Biochemist: The target is a ricin B lectin domain-containing protein from Mucoromycota fungi, possibly just one domain of it. The binder is a nanobody.

Target sequence: MMEQFPPNREFGIRLRDTNFVLDVNNSGTEPGTTIILWNARDEDNDNQKWICENKNIVRNKKTGLVLSVPGLTPNVQFDTQDVTGEENQRFEYYDYTISAQTNDNLVLGVAGTAVEGGRVSLIERNNDSKLQQWEII

Starting nanobody: EVQLLESGGGLVQPGGSLRLSCAASGRTDSIFAMAWFRQAPGKERELVSEILSNGSTFYADSVKGRFTISRDNSKNTLYLQMNSLKPEDTAVYYCNAYLDIDNRLEPYWGQGTLVTVSS

This is the structural model for those sequences.
Amino acid sequence: MMEQFPPNREFGIRLRDTNFVLDVNNSGTEPGTTIILWNARDEDNDNQKWICENKNIVRNKKTGLVLSVPGLTPNVQFDTQDVTGEENQRFEYYDYTISAQTNDNLVLGVAGTAVEGGRVSLIERNNDSKLQQWEII
Amino acid sequence: EVQLLESGGGLVQPGGSLRLSCAASGRTDSIFAMAWFRQAPGKERELVSEILSNGSTFYADSVKGRFTISRDNSKNTLYLQMNSLKPEDTAVYYCNAYLDIDNRLEPYWGQGTLVTVSS
């Protein structure tokens, strides 16, 4: 089954069973700006919207930077960076899971407790954990 | 390469129904997503509905509940069932497909089919 981010629309990325979405912290436009969990907003929310590019590049609508990790190892934290197209910026969505394109055992998730302002990390896949389950909204 | 051919447009009264079809030919095994867009005179083209290869669908708020997107994979044909049509639905409707070619998404467009909703 093909991995699916929507190619024709912007979207939010919500932690399943919560109101938390991926948010670019303070709409920062500089490479290295952190990605946090934040309550979904109804207005002034472009920093909570993403656009699929080239199948597996996830670009923030507000800032133009892309979802990124410093390396494909467990427990590194996500930030936003200028696009390079390298494997540390390529992610796939399948069955509520957002995984690294080249290693589906490394997934986007919350390493501790899901709280507003909390960070998101590349963590080892655990299909029983709701802290790694995302809805595209 | 893929070729997309829309059909089913026409003149219809408010409250009426139409079913648009988009026949895809060529490299249809590479299709990643398909969609319907529309463009009314003097307006920008807008997404109406999208269907992903996993069957997930999306509808613009202006058509939700009235339009239904579907796909027949055996015929490589995308459909848009349009019910309860309004004058505001008058537009040229375009079929769109994104193909996954060498790990790149490439968009392809049909030439469009005109839908006019008028009494």

Which site are we discussing?

Structural biologist: A patch made mostly of loops, near the target's N-terminus. Numbering runs sequentially along each chain, without an antibody scheme. All the structures and binding outcomes here come from computation, not measurement. The starting nanobody, which has no reliable placement on the target, is our first reference, meaning the best design so far.

Biochemist: In the first trial, which direction does binding move with p.Asp100Trp, in CDR3?

Structural biologist: Downward, by prediction. A small acid becomes a bulky aromatic, but neither version docks convincingly, so there are no contacts to explain the drop.

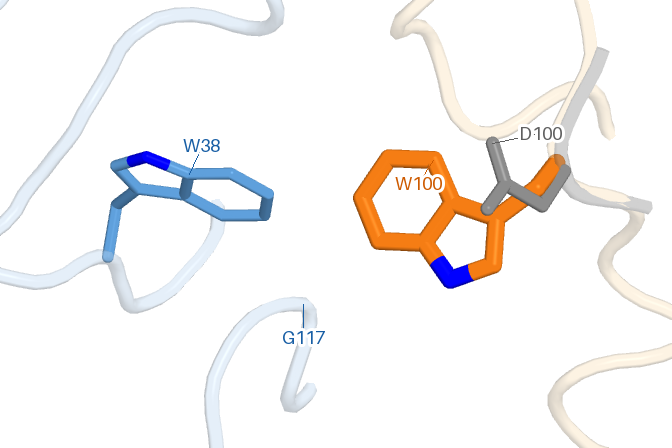
Close-up of p.Asp100Trp near target Trp38 and Gly117, with the old binder laid onto the new pose, the old side chain gray, the new one orange and target residues blue. Only one of the repeated predictions is pictured each time, with dashes for its possible hydrogen bonds; only those that persist from model to model count as bonds in the text.

Biochemist: Do p.Ala33Tyr, p.Asn54Met, p.Tyr98Leu and p.Leu105Thr together strengthen the binder's hold?

Structural biologist: No, predicted binding gets weaker. These substitutions span all three CDRs, and the placement remains uncertain, so I cannot single out any one.

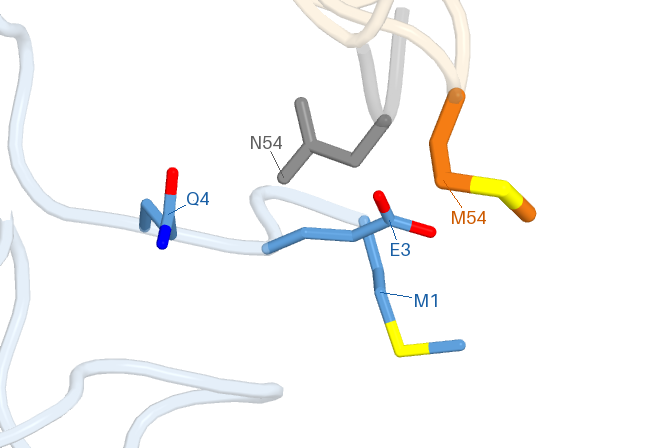
Close-up of p.Asn54Met with target Met1, Glu3 and Gln4.

Biochemist: Should I prioritize p.Phe32Val, in CDR1, when choosing which binders to make?

Structural biologist: Yes, predicted binding rises. The nanobody now settles into a definite position, with Val32 against target Gln4. Perhaps the smaller side chain lets the target's N-terminal segment come closer, though I have no dependable phenylalanine contacts to compare. This becomes the reference.

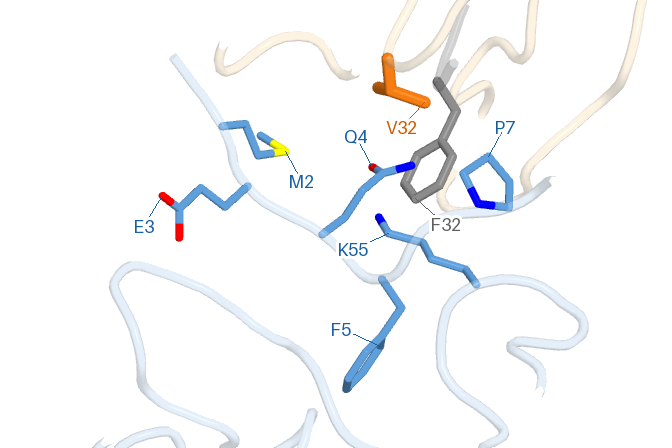
Close-up of p.Phe32Val with target Met2, Glu3, Gln4, Phe5, Pro7 and Lys55.

Biochemist: Which way does binding go with p.Tyr98Leu alone, in CDR3?

Structural biologist: Sharply downward in the prediction. Binder Tyr98 rests against target Pro7 and Asn8, and with leucine the complex is no longer well defined. Aromatic faces pair well with proline rings, so leucine probably lacks the flat surface this spot needs.

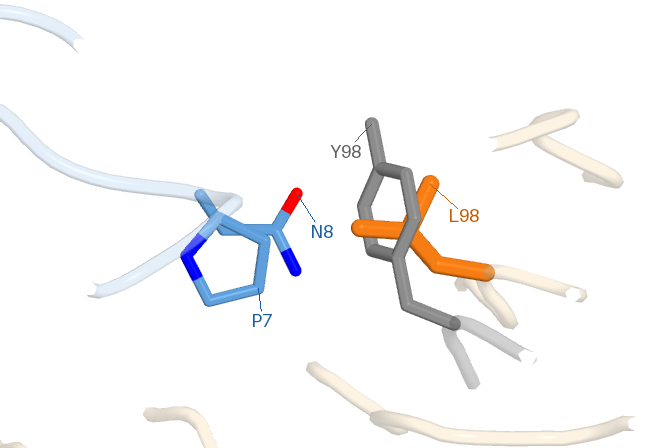
Close-up of p.Tyr98Leu with target Pro7 and Asn8.

Biochemist: Does p.Glu50Leu, in CDR2, tighten the hold?

Structural biologist: No, computed binding is far weaker. Binder Glu50 hydrogen-bonds to both the backbone and side chain of target Asn8, and forms a salt bridge with target Arg9. Leucine can do none of this, which likely explains why the docking becomes unreliable.

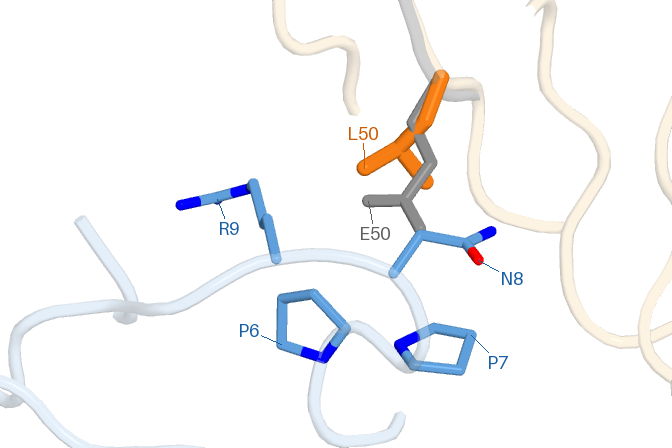
Close-up of p.Glu50Leu with target Pro6, Pro7, Asn8 and Arg9, the variant laid onto the earlier design's pose.

Biochemist: Is p.Phe58Leu, also in CDR2, worth prioritizing?

Structural biologist: No, predicted binding falls steeply. Binder Phe58 lies against target Arg9, whereas the leucine variant finds no secure position. An aromatic ring can stack with arginine's flat, charged end, and I suspect leucine is a poor substitute for that.

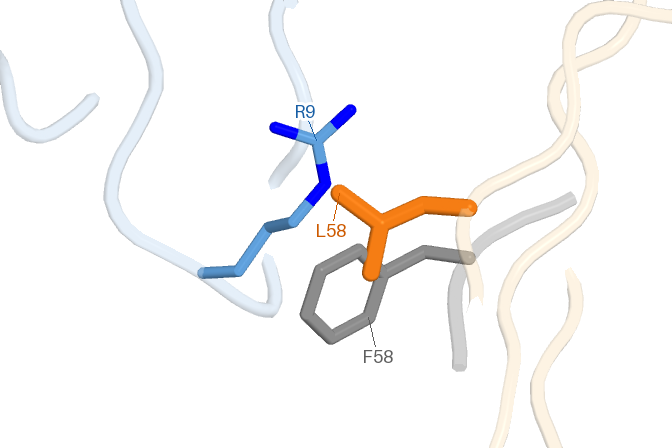
Close-up of p.Phe58Leu with target Arg9.

Biochemist: Where does binding move with p.Asn54Thr, p.Gly55Asp, p.Phe58Tyr and p.Asp100Lys combined?

Structural biologist: Far downward, as modelled. In the reference, binder Asn54 touches target Met1 and Glu3, hydrogen-bonding to the latter. Binder Gly55 has no lasting contact, Phe58 meets target Arg9, and Asp100 forms a salt bridge with target Lys55. The variant has no trustworthy placement. Facing that lysine with another lysine could cause repulsion, but this trial cannot separate the four effects.

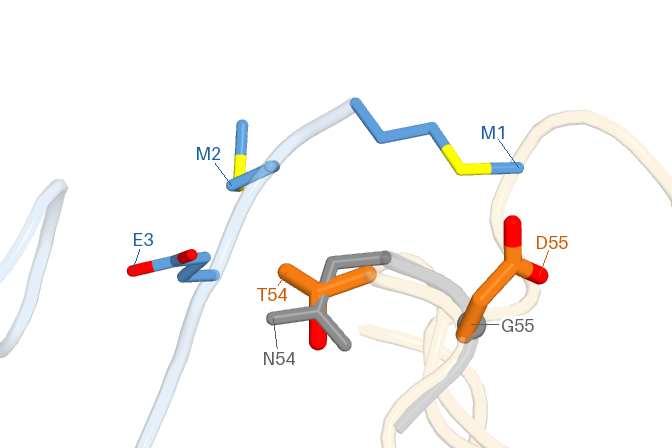
Close-up of p.Asn54Thr and p.Gly55Asp with target Met1, Met2 and Glu3, the variant laid onto the earlier design's pose.

Biochemist: Do p.Ser53Pro, p.Asn54Gly, p.Tyr98Phe and p.Leu105Thr strengthen binding?

Structural biologist: No, it is predicted to be much weaker, and the docking is again uncertain. Binder Ser53 normally hydrogen-bonds to the backbone of target Met2, and proline has no donor to offer. Glycine removes the side chain beside target Glu3, phenylalanine drops a hydroxyl near target Pro7 and Asn8, and threonine shortens the leucine touching target Lys55. Any of these might contribute, so the Val32 design stays the reference.

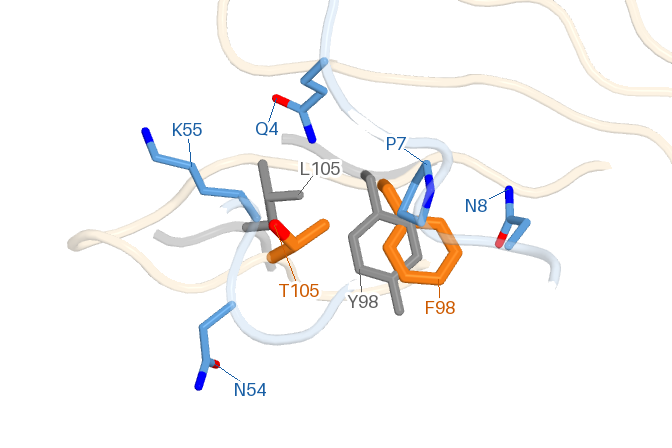
Close-up of p.Tyr98Phe and p.Leu105Thr with target Gln4, Pro7, Asn8, Asn54 and Lys55.

Biochemist: Should p.Leu105Trp, in CDR3, be a priority?

Structural biologist: Yes, binding is expected to rise. Leucine reaches only target Lys55, while tryptophan spreads across target Gln4, Phe5, Pro7, Cys52, Asn54 and Lys55, with a backbone hydrogen bond to that asparagine. Its broad ring seems to fill the space between two stretches of the target. Binder Val32 also trades its packing against target Gln4 for a backbone hydrogen bond. Trp105 joins the reference.

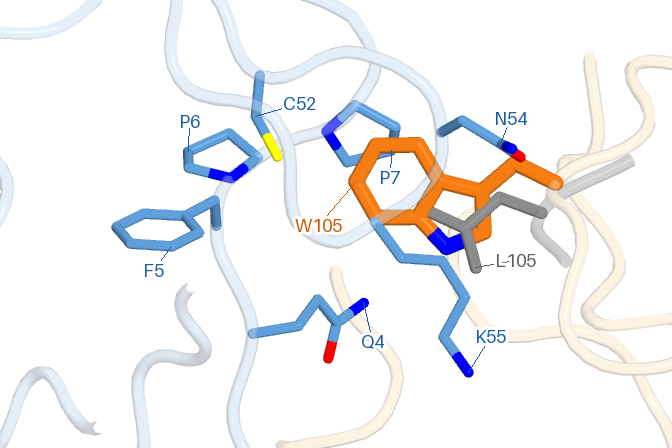
Close-up of p.Leu105Trp with target Gln4, Phe5, Pro6, Pro7, Cys52, Asn54 and Lys55.

Biochemist: Which direction does p.Tyr98Trp take binding?

Structural biologist: Nowhere; the prediction stays roughly flat. Tryptophan keeps the packing against target Pro7 and Asn8 and adds a hydrogen bond to Asn8, while binder Leu52 gains contact with target Pro6. That fits a need for an aromatic face, although the extra contacts bring no clear benefit. The reference keeps tyrosine.

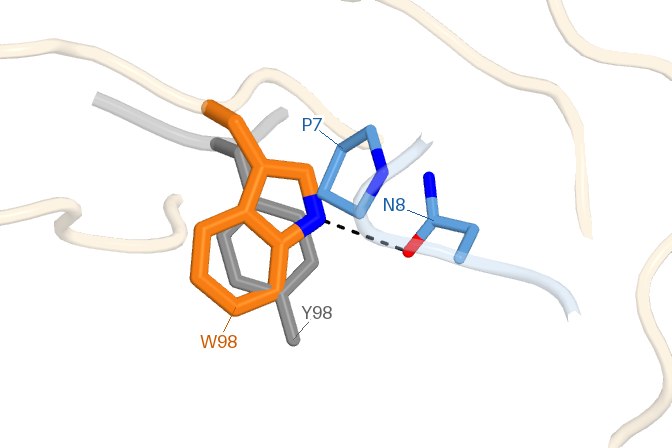
Close-up of p.Tyr98Trp with target Pro7 and Asn8.

Biochemist: Does p.Leu52Val, in CDR2, improve the grip?

Structural biologist: No, predicted binding gets far weaker. Leucine only grazes target Gln4, Pro6 and Pro7, and valine grazes Gln4 alone. The shorter side chain may leave a gap by the prolines, but such light contacts hardly explain so large a loss.

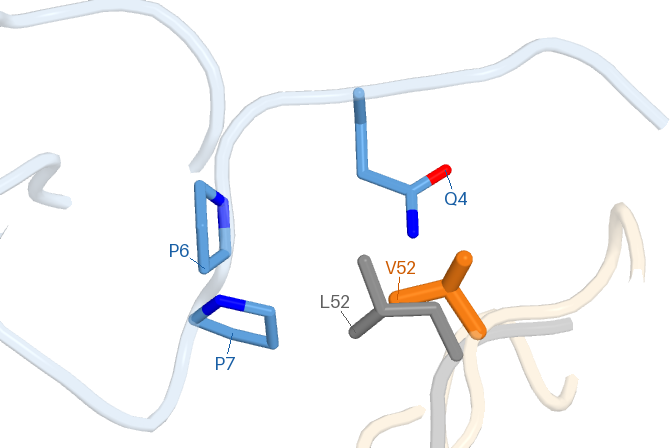
Close-up of p.Leu52Val with target Gln4, Pro6 and Pro7.

Biochemist: Should I prioritize the combination of p.Asn54Asp, p.Tyr98Phe, p.Asn103Asp and p.Trp105Leu?

Structural biologist: No, computed binding falls a long way, and the nanobody shifts on the target. Binder Asp54 adds contact with target Met2 and a hydrogen bond to the Glu3 backbone, though it sits near that glutamate's negative charge. Binder Phe98 still meets target Pro7 and Asn8. Binder Asp103 turns a hydrogen bond with target Lys55 into a salt bridge and also hydrogen-bonds to target Gln101. Binder Leu105 retains only Lys55 from tryptophan's broad footprint. Given the earlier comparison at 105, that reversal is my main suspect, but it is not isolated here.

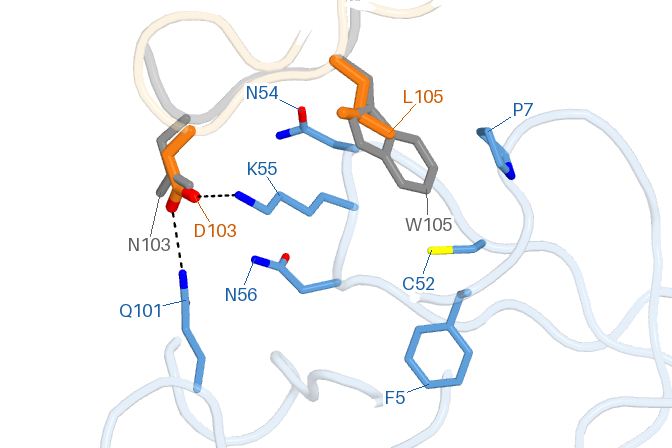
Close-up of p.Trp105Leu and p.Asn103Asp with target Phe5, Pro7, Cys52, Asn54, Lys55, Asn56 and Gln101.

Biochemist: Which way does binding move with p.Asn54Asp by itself?

Structural biologist: Upward, by prediction. In the reference, this CDR2 asparagine simply rests against target Glu3. Aspartate touches both Met2 and Glu3 and hydrogen-bonds to the Glu3 backbone. Binder Leu52 also settles against target Met2 and Pro6, while binder Trp105 loses its contacts with target Asn54. The gains apparently outweigh both that loss and having two acids close together. Asp54 enters the reference.

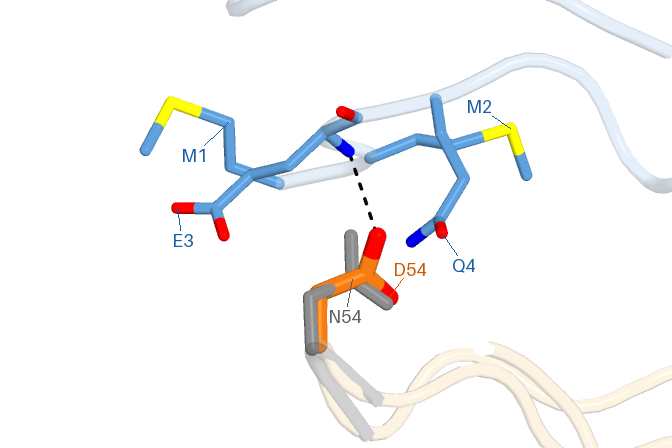
Close-up of p.Asn54Asp with target Met1, Met2, Glu3 and Gln4.

Biochemist: On this new background, does p.Leu52Val strengthen binding?

Structural biologist: No, modelled binding is again far weaker. Valine touches target Gln4 but gives up leucine's contacts with Met2 and Pro6. Both trials of this substitution suggest that the position needs leucine's reach toward the nonpolar side chains.

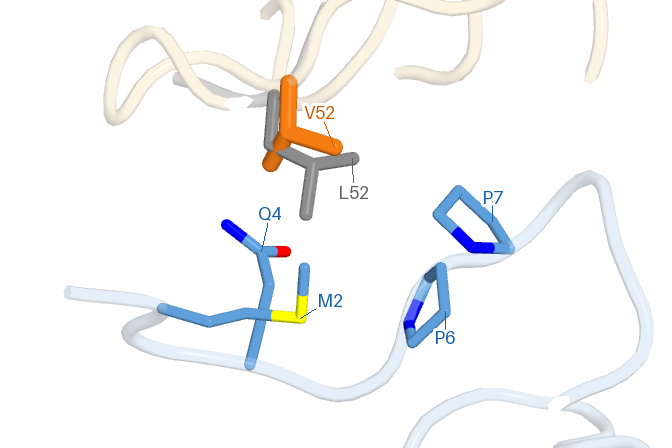
Close-up of p.Leu52Val with target Met2, Gln4, Pro6 and Pro7.

Biochemist: Should I prioritize p.Ser56Thr, p.Thr57Ile, p.Phe58Tyr and p.Asn103Asp together?

Structural biologist: Yes, predicted binding rises. In CDR2, position 56 only brushes target Met2 before and after, 57 makes no persistent contact either way, and Tyr58 keeps a ring against target Arg9. In CDR3, Asp103 replaces a hydrogen bond to target Lys55 with a salt bridge. Binder Leu47, in the framework, also gains contact with Arg9. The charge pairing is a plausible contributor, but the credit belongs to the group, and all four are carried forward.

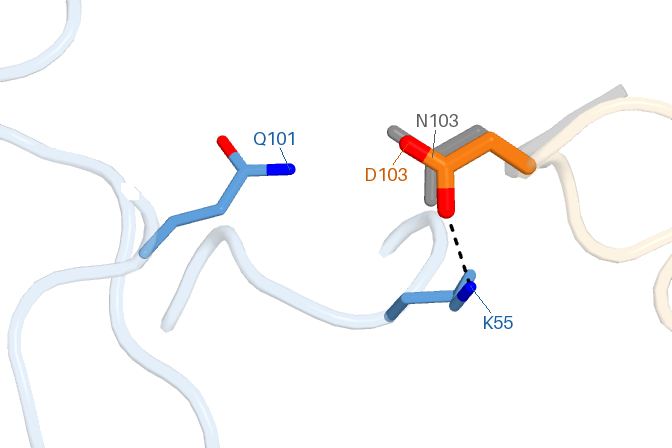
Close-up of p.Asn103Asp with target Lys55 and Gln101.

Biochemist: Which design is best overall?

Structural biologist: That one, carrying p.Phe32Val, p.Asn54Asp, p.Ser56Thr, p.Thr57Ile, p.Phe58Tyr, p.Asn103Asp and p.Leu105Trp. It is predicted to bind far better than the start, with a confidently modelled interface.

Final nanobody: EVQLLESGGGLVQPGGSLRLSCAASGRTDSIVAMAWFRQAPGKERELVSEILSDGTIYYADSVKGRFTISRDNSKNTLYLQMNSLKPEDTAVYYCNAYLDIDDRWEPYWGQGTLVTVSS

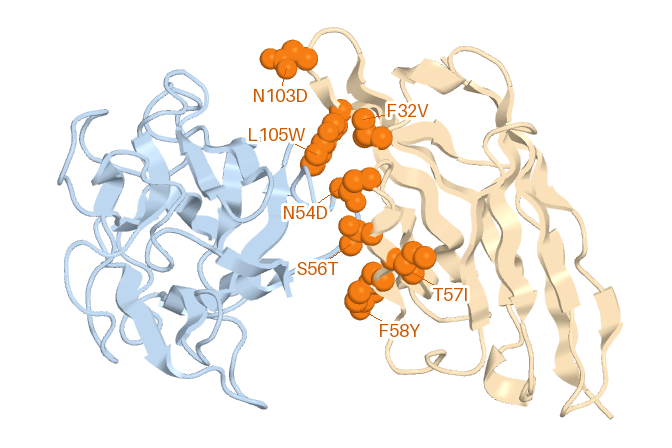
The whole final complex, with the target pale blue, the binder pale orange and side chains that differ from the start as orange spheres.

Biochemist: So what does this target want from a binder?

Structural biologist: The predictions favor gripping its N-terminal segment and the region around its Lys55 together. Along that segment, they favor binder Val32, whose backbone bonds to target Gln4, Leu52 against target Met2 and Pro6, and Asp54 at the backbone of target Glu3. Target Pro7 suits an aromatic at binder 98, tyrosine or tryptophan, with binder Ala33 alongside. Target Asn8 takes hydrogen bonds from binder Glu50 and Asn96, with framework Phe37 and Leu47 packed around it, and target Arg9 suits an aromatic at binder 58.

In CDR3, they favor Trp105 bridging target Phe5 and Pro7 to Cys52, Asn54 and Lys55. The best design also pairs that lysine with acids at binder 100 and 103, although the benefit of Asp103 alone is unestablished.

The predictions argue against leucine at binder 50, 58 or 98, valine at 52, and returning to phenylalanine at 32 or leucine at 105. Substitutions seen only in unsuccessful groups, such as p.Asp100Lys and p.Ser53Pro, call for caution but remain unjudged individually.